# Designing a minibinder for a response regulator receiver domain

The target is a response regulator receiver domain-containing protein from Chitinophaga niabensis.

Target sequence: MAQTYTSILIVDDDIDDAEMFQDALHFVDASVRCIFSKDGVAALKLLETSPQENLPDLIVLDMNMPRMNGKQCLQKIKASHKLSDIPVIIYSTSQLEEDVKQTHQMGALNFITKPSKFSDLVTIAKEILEGRCAFPS

Starting binder, 82 residues: SIEKKVKKAAKKAYEKIMSKLSKEEKEQLLALILEEQAKMKNGEKVSVSFKEFYKYLKKNFPDSLKGVKPVEIKLMYDYVFQ

The two are predicted to dock like this:
Amino acid sequence: MAQTYTSILIVDDDIDDAEMFQDALHFVDASVRCIFSKDGVAALKLLETSPQENLPDLIVLDMNMPRMNGKQCLQKIKASHKLSDIPVIIYSTSQLEEDVKQTHQMGALNFITKPSKFSDLVTIAKEILEGRCAFPS
Amino acid sequence: SIEKKVKKAAKKAYEKIMSKLSKEEKEQLLALILEEQAKMKNGEKVSVSFKEFYKYLKKNFPDSLKGVKPVEIKLMYDYVFQ
Repeated sequence: MAQTYTSILIVDDDIDDAEMFQDALHFVDASVRCIFSKDGVAALKLLETSPQENLPDLIVLDMNMPRMNGKQCLQKIKASHKLSDIPVIIYSTSQLEEDVKQTHQMGALNFITKPSKFSDLVTIAKEILEGRCAFPS
Repeated sequence: SIEKKVKKAAKKAYEKIMSKLSKEEKEQLLALILEEQAKMKNGEKVSVSFKEFYKYLKKNFPDSLKGVKPVEIKLMYDYVFQ
């Protein structure tokens, strides 16, 4: 199976959740480069100041963060000419259908509810890396 | 299969963590685990969350578990409580 993503920005104020997601990705493919930001403000600063060749292939974005929540961050990413082509996956504890619908309409690639088991997270990571993690078109 | 690999990793994480504990520490941890597992067999919900379990291990066994990664503790937690 062809590898879809090699450089992933993980935006999450919970360092344990972010590291667990990295560990799941690395369980599937240890060569994937992971970059962390603690919130949407830090993520946007990093993205806007990075050269084009250093931009991540994928952004995994938590919804509930202080200062700038995930919806606000997603909106700014998709409004940016530089950043709008980078796929964004929402990765959240939320199960609200309204959140899923809104983020899909805003251009998110997918919405993933944070699983309770690490084995489920590894399965999700595999689907992401194999390019099978997108909203139906 | 990824599922088999995760199951193997979970068993290895459990064995690794238990092997790093002294006899007394191991007995202390097993008492907690067995008490919670007995509740689960009686249909009760697991009363110890992962975050509580993680904090308990770091508080009670900081020297023995130095260098143990959070994901290894998560794998152990899933192995014993799921």

The target's site includes helical residues Asp16, Glu19, Met20, Asp23, Phe27, Phe118, Ser119, Val122, Thr123 and Lys126, plus loop residues Ser116 and Lys117. All structures and outcomes here come from computation, not experiment. Substitutions are made in the binder, and each variant is compared with the reference, the best design so far.

## Variant 1

Problem: Do lysine 20 to leucine, lysine 74 to glutamine and glutamine 82 to asparagine impair predicted binding?

Solution: Yes, severely. In the reference, Lys74 lies against target Met20 and hydrogen-bonds to the target's Ser116 backbone, Gln82 touches target Lys117, and binder Lys20 has no stable contact. The variant cannot be placed reliably, leaving the cause unresolved.

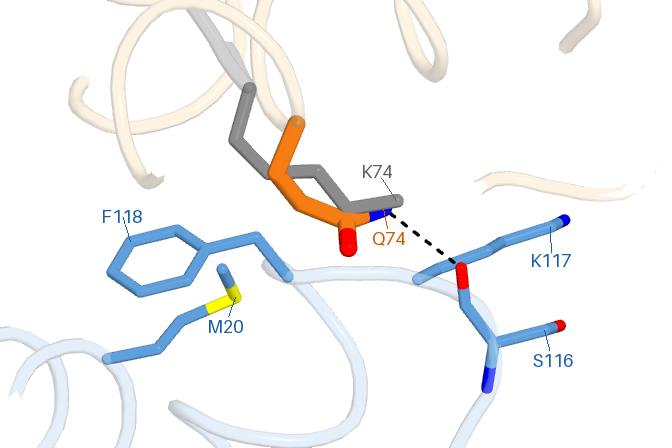
Lysine 74 to glutamine near Met20 and Ser116, with the old side chain gray, the new one orange and target residues blue. These views use one predicted model apiece and draw its polar contacts as dashes; the text counts only contacts that most of the models share.

## Variant 2

Problem: How do lysine 5 to tyrosine, valine 71 to arginine and lysine 74 to leucine affect the computed thermodynamic favourability of binding?

Solution: It falls sharply, and no dependable pose emerges. Reference Lys5 rests on target Phe27, and Val71 on target Asp23 and Phe118. Arginine may crowd that space, while leucine lacks Lys74's hydrogen-bonding group.

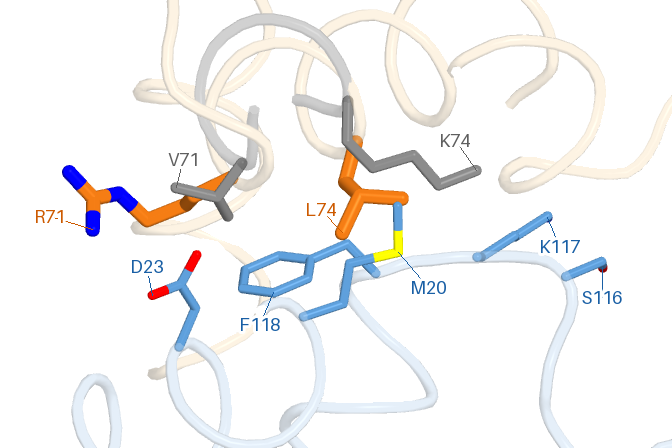
Lysine 74 to leucine and valine 71 to arginine near target Met20, Asp23 and Phe118.

## Variant 3

Problem: Would leucine 75 to tryptophan, aspartate 78 to phenylalanine and glutamine 82 to alanine change predicted binding?

Solution: Yes, it is far weaker, with no trustworthy pose. In the reference, helix 4 holds target Phe118 twice: Leu75 packs against it and Asp78 hydrogen-bonds to its backbone. Two bulky aromatics plausibly disrupt this arrangement.

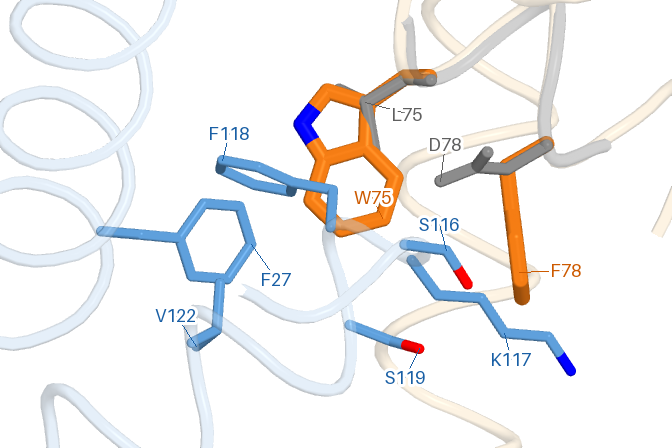
Aspartate 78 to phenylalanine and leucine 75 to tryptophan near target Phe118, overlaid on the earlier pose.

## Variant 4

Problem: Does phenylalanine 50 to alanine impair predicted binding?

Solution: Yes, and the pose becomes uncertain. Phe50, in helix 3, covers target Met20. Alanine is probably too small to shield that nonpolar side chain.

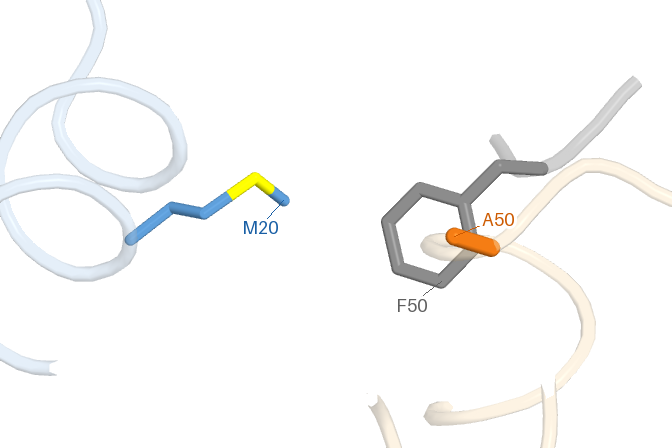
Phenylalanine 50 to alanine beside target Met20.

## Variant 5

Problem: How does valine 71 to alanine affect the computed favourability of binding?

Solution: It goes down, without a reliable pose. Removing two methyl groups likely leaves a gap where valine meets target Asp23 and Phe118.

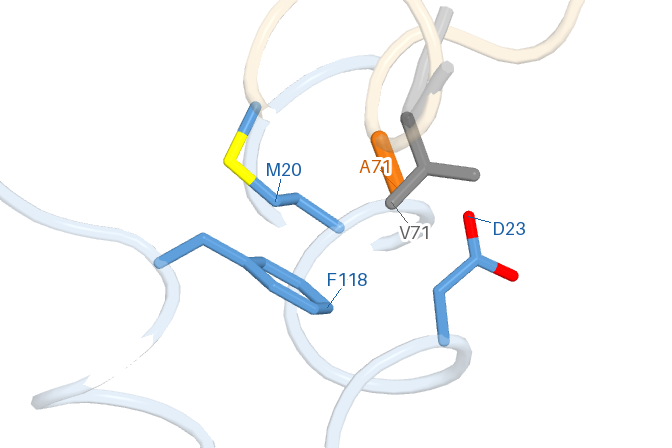
Valine 71 to alanine near target Met20, Asp23 and Phe118.

## Variant 6

Problem: Would aspartate 78 to leucine leave the modelled binder binding any differently?

Solution: Yes, much more weakly, with no settled placement. Leucine is similar in size but cannot hydrogen-bond to the target's Phe118 backbone. That bond is probably an anchor, which also fits variant 3.

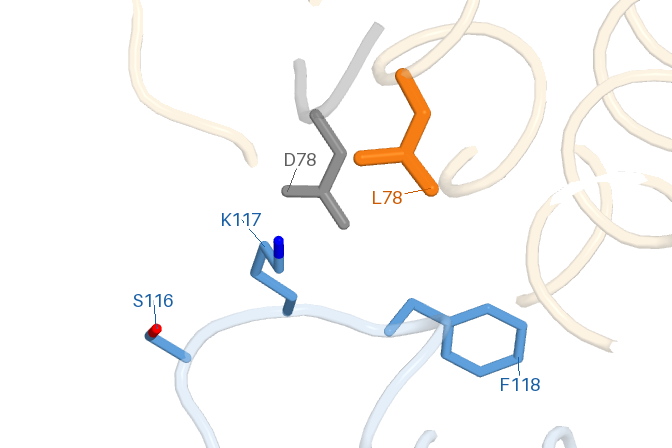
Aspartate 78 to leucine near target Ser116, Lys117 and Phe118.

## Variant 7

Problem: Does tyrosine 54 to histidine impair predicted binding?

Solution: No, it improves binding, and this variant becomes the reference. Tyr54, in helix 3, has no lasting target contact, whereas histidine grazes target Asp16. A smaller polar ring may suit that acidic neighbour, though so faint a contact explains little.

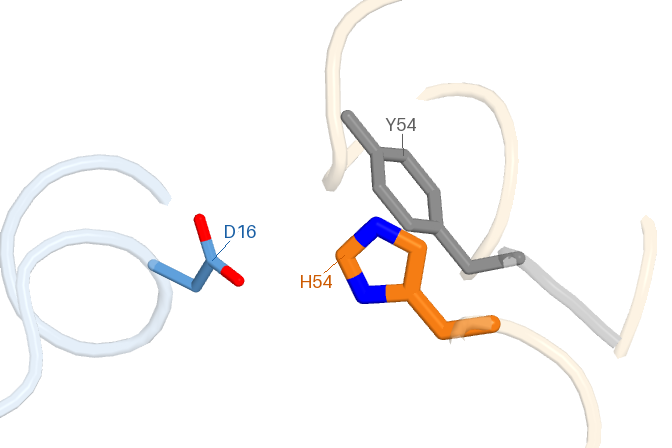
Tyrosine 54 to histidine beside target Asp16.

## Variant 8

Problem: How do valine 6 to isoleucine, lysine 74 to proline and glutamine 82 to leucine affect the computed favourability of binding?

Solution: It drops steeply, and no credible pose remains. Reference Val6 nestles among target Phe27, Ser119 and Val122, where isoleucine might be cramped. Proline could also distort helix 4, and it cannot supply Lys74's hydrogen bond.

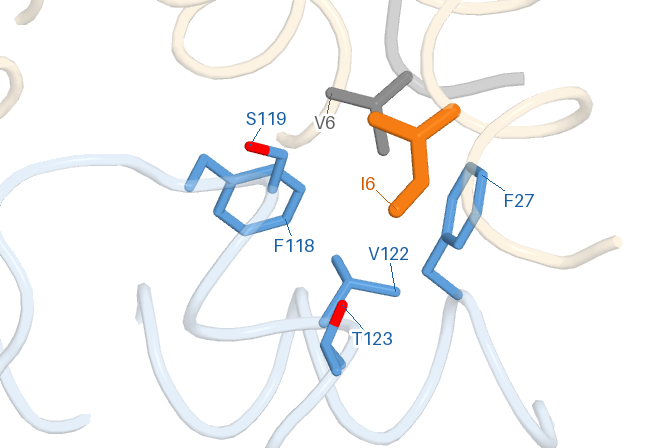
Valine 6 to isoleucine near target Phe27, Ser119 and Val122.

## Variant 9

Problem: Would lysine 74 to glutamine and glutamine 82 to asparagine change predicted binding?

Solution: Yes, it is weaker. Gln74 keeps target Met20 and the Ser116 bond while trading Lys117 for Phe118. Asn82 still touches target Lys117, now joined by binder Asp78. These contacts do not explain the decline.

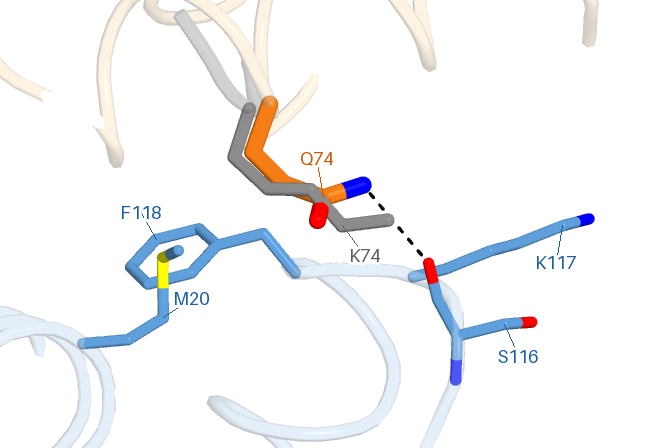
Lysine 74 to glutamine near target Met20, Ser116 and Phe118.

## Variant 10

Problem: Do leucine 34 to histidine, lysine 69 to arginine and glutamine 82 to asparagine impair predicted binding?

Solution: No, binding improves, and all three are kept. Loop residue 69, previously unengaged, forms a salt bridge with target Asp23. Position 34 stays off the interface, and 82 remains on target Lys117. The bridge is a plausible contributor, but is not tested alone.

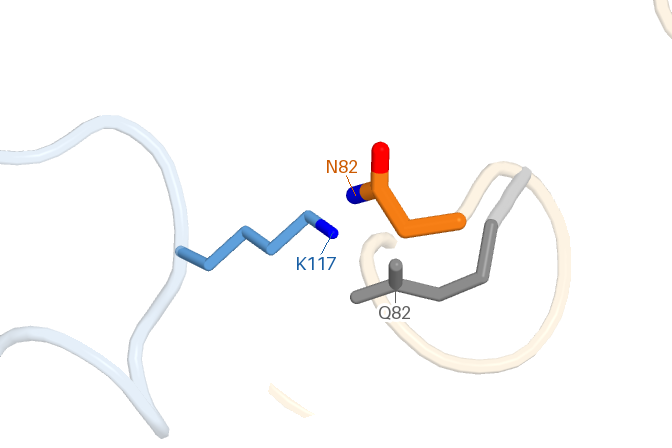
Glutamine 82 to asparagine beside target Lys117.

## Variant 11

Problem: How does isoleucine 2 to glutamate affect the computed favourability of binding?

Solution: It goes down. Glutamate retains isoleucine's contacts with target Val122 and Lys126 and adds a salt bridge to the latter. Placing a charge against nonpolar Val122 may cost more than the bridge returns.

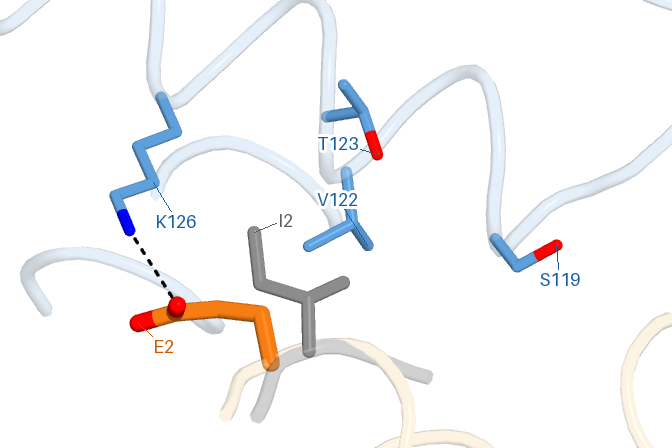
Isoleucine 2 to glutamate near target Val122 and Lys126.

## Variant 12

Problem: Would alanine 9 to leucine leave the modelled binder binding any differently?

Solution: Yes, more strongly, making this the reference. Both side chains reach from helix 1 to target Phe27, but leucine presumably covers more of the ring. The gain comes despite binder Ile2 losing touch with target Lys126.

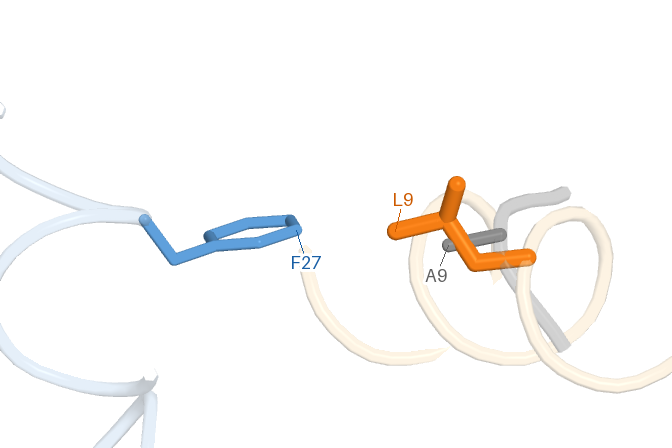
Alanine 9 to leucine beside target Phe27.

## Variant 13

Problem: Do arginine 69 to lysine and lysine 74 to glycine impair predicted binding?

Solution: Yes, greatly, leaving no reliable pose. Position 69 reverts to a residue that earlier makes no bridge to target Asp23. Glycine removes the side chain serving target Met20, Ser116 and Lys117, and may loosen the helix.

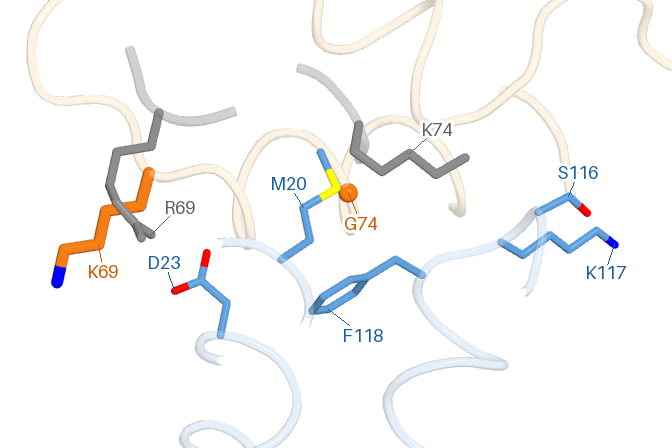
Lysine 74 to glycine and arginine 69 to lysine near target Met20, Asp23 and Ser116.

## Variant 14

Problem: How do lysine 5 to glutamate, lysine 58 to arginine and lysine 74 to glutamine affect the computed favourability of binding?

Solution: It is essentially unaffected, so the reference stands. Position 5 now only brushes target Phe27, and 58 remains unengaged. Gln74 preserves the contacts with target Met20 and Ser116, while binder Asp78 takes over target Lys117.

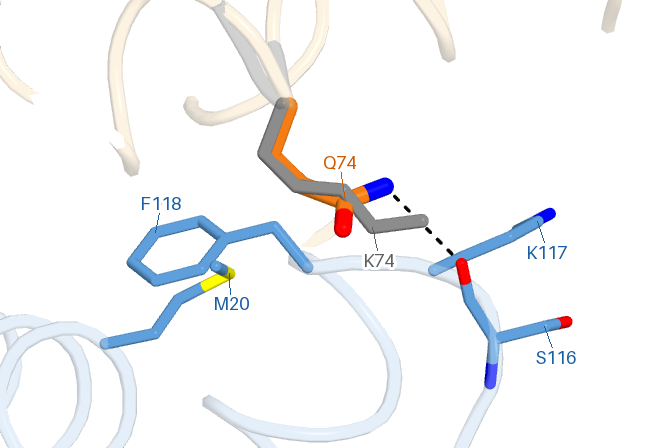
Lysine 74 to glutamine near target Met20, Ser116 and Lys117.

## Variant 15

Problem: Would lysine 74 to glutamine alone change predicted binding?

Solution: Not appreciably, and the reference stays. Glutamine again lies on target Met20 and bonds to the Ser116 backbone, with binder Asp78 picking up target Lys117. Position 74 apparently needs reach and a hydrogen-bond donor more than a charge.

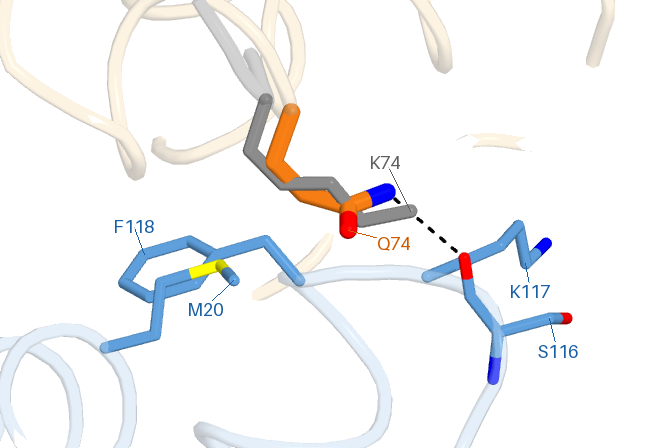
Lysine 74 to glutamine beside target Met20 and Ser116.

## Variant 16

Problem: Do valine 46 to proline, lysine 74 to glutamine and phenylalanine 81 to leucine impair predicted binding?

Solution: No, binding improves, and all three carry forward. Gln74 behaves as in variant 15, while binder Asn82 gains hydrogen bonds to the target's Ser116 backbone and Lys117. Neither 46 nor 81 contacts the target steadily. Since Gln74 alone is neutral, one or both may help indirectly by adjusting the binder's shape.

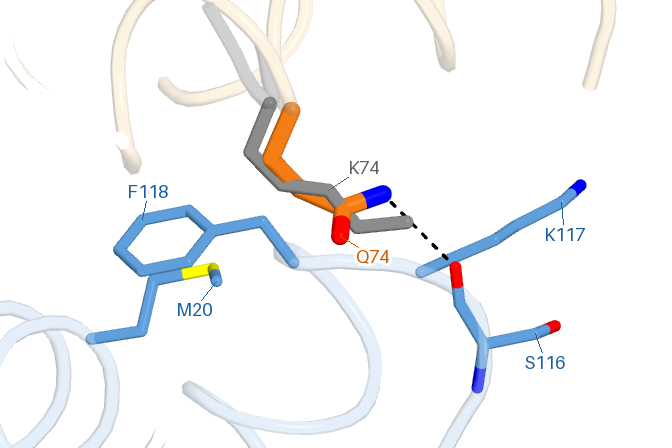
Lysine 74 to glutamine near target Ser116, Lys117 and Phe118.

## Variant 17

Problem: How do lysine 5 to glutamine, lysine 51 to arginine and glutamine 74 to valine affect the computed favourability of binding?

Solution: It falls sharply. Val74 touches target Met20 and Phe118 but loses the Ser116 bond, and both new Asn82 bonds vanish. Position 51 keeps its bridge to target Asp17, loses Asp14 and approaches the like-charged target Lys114. Gln5 scarcely reaches target Phe27. Lost bonds and repulsion probably both matter.

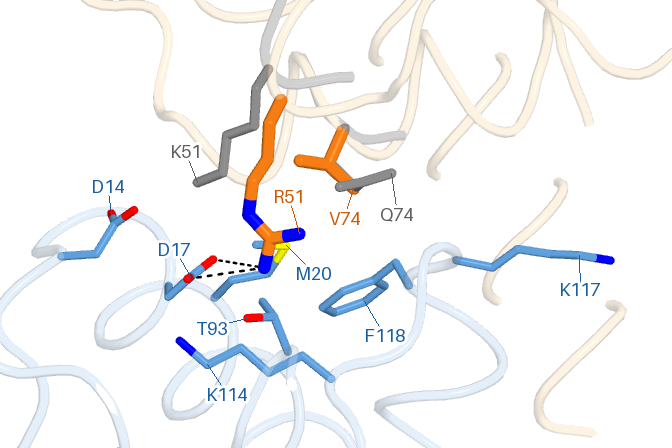
Lysine 51 to arginine and glutamine 74 to valine near target Asp14, Asp17, Met20 and Lys114.

## Variant 18

Problem: Would histidine 54 to lysine and lysine 58 to arginine change predicted binding?

Solution: Yes, it is stronger, giving a new reference. His54's hydrogen bond to target Asp16 becomes a salt bridge, and the previously unengaged position 58 adds another. This likely outweighs binder Lys51 losing target Asp17. Arg58 makes no such bridge in variant 14, so the pair may work together.

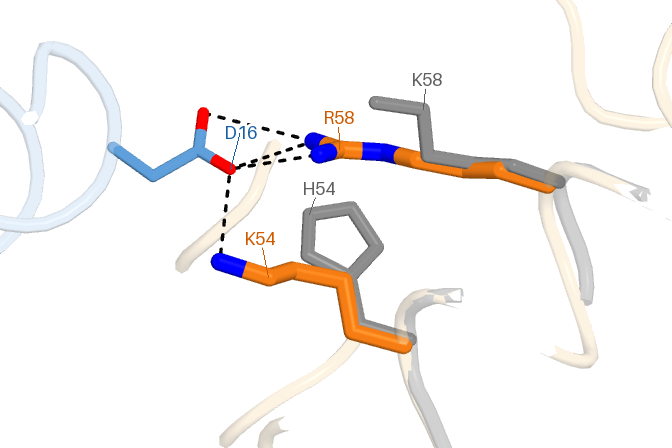
Histidine 54 to lysine and lysine 58 to arginine beside target Asp16.

## Variant 19

Problem: Do arginine 58 to glutamine and leucine 75 to tyrosine impair predicted binding?

Solution: Yes, severely, and the pose is undetermined. Neutral glutamine cannot form a salt bridge with target Asp16, and tyrosine may be too large for leucine's place against target Phe118. Either could be responsible.

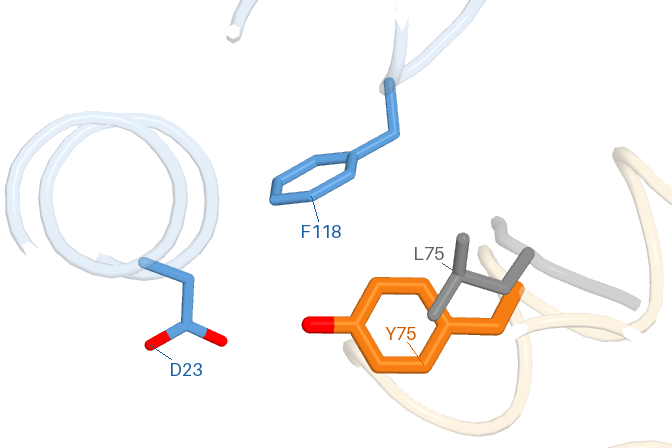
Leucine 75 to tyrosine near target Asp23 and Phe118.

## The final design

Variant 18 is the best overall, with a confidently modelled interface and far better predicted binding than the start. It carries Leu9, His34, Pro46, Lys54, Arg58, Arg69, Gln74, Leu81 and Asn82.

Final sequence: SIEKKVKKLAKKAYEKIMSKLSKEEKEQLLALIHEEQAKMKNGEKPSVSFKEFKKYLRKNFPDSLKGVRPVEIQLMYDYVLN

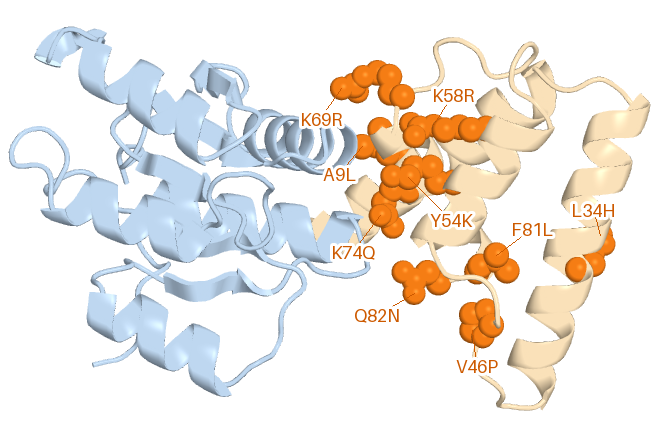
The final complex, with the target pale blue, the binder pale orange and side chains that differ from the start as orange spheres.

## What this target wants

The predictions favor close nonpolar packing: binder Ile2 on target Val122, Val6 and Leu9 on target Phe27, Phe50 on target Met20, and Val71 and Leu75 on target Phe118. They also favor positive side chains facing the target's acids, with binder Lys54 and Arg58 at Asp16, and binder Arg69 at Glu19 and Asp23.

The target's backbone from Ser116 to Phe118 appears to need hydrogen-bonding partners, supplied by binder Asp78, Asn82 and either glutamine or lysine at 74.

The predictions disfavor alanine at binder positions 50 or 71, glutamate at 2 and a nonpolar side chain at 78. Aromatics at 75 and residues unable to hydrogen-bond at 74 also look risky, although they appear only alongside other substitutions.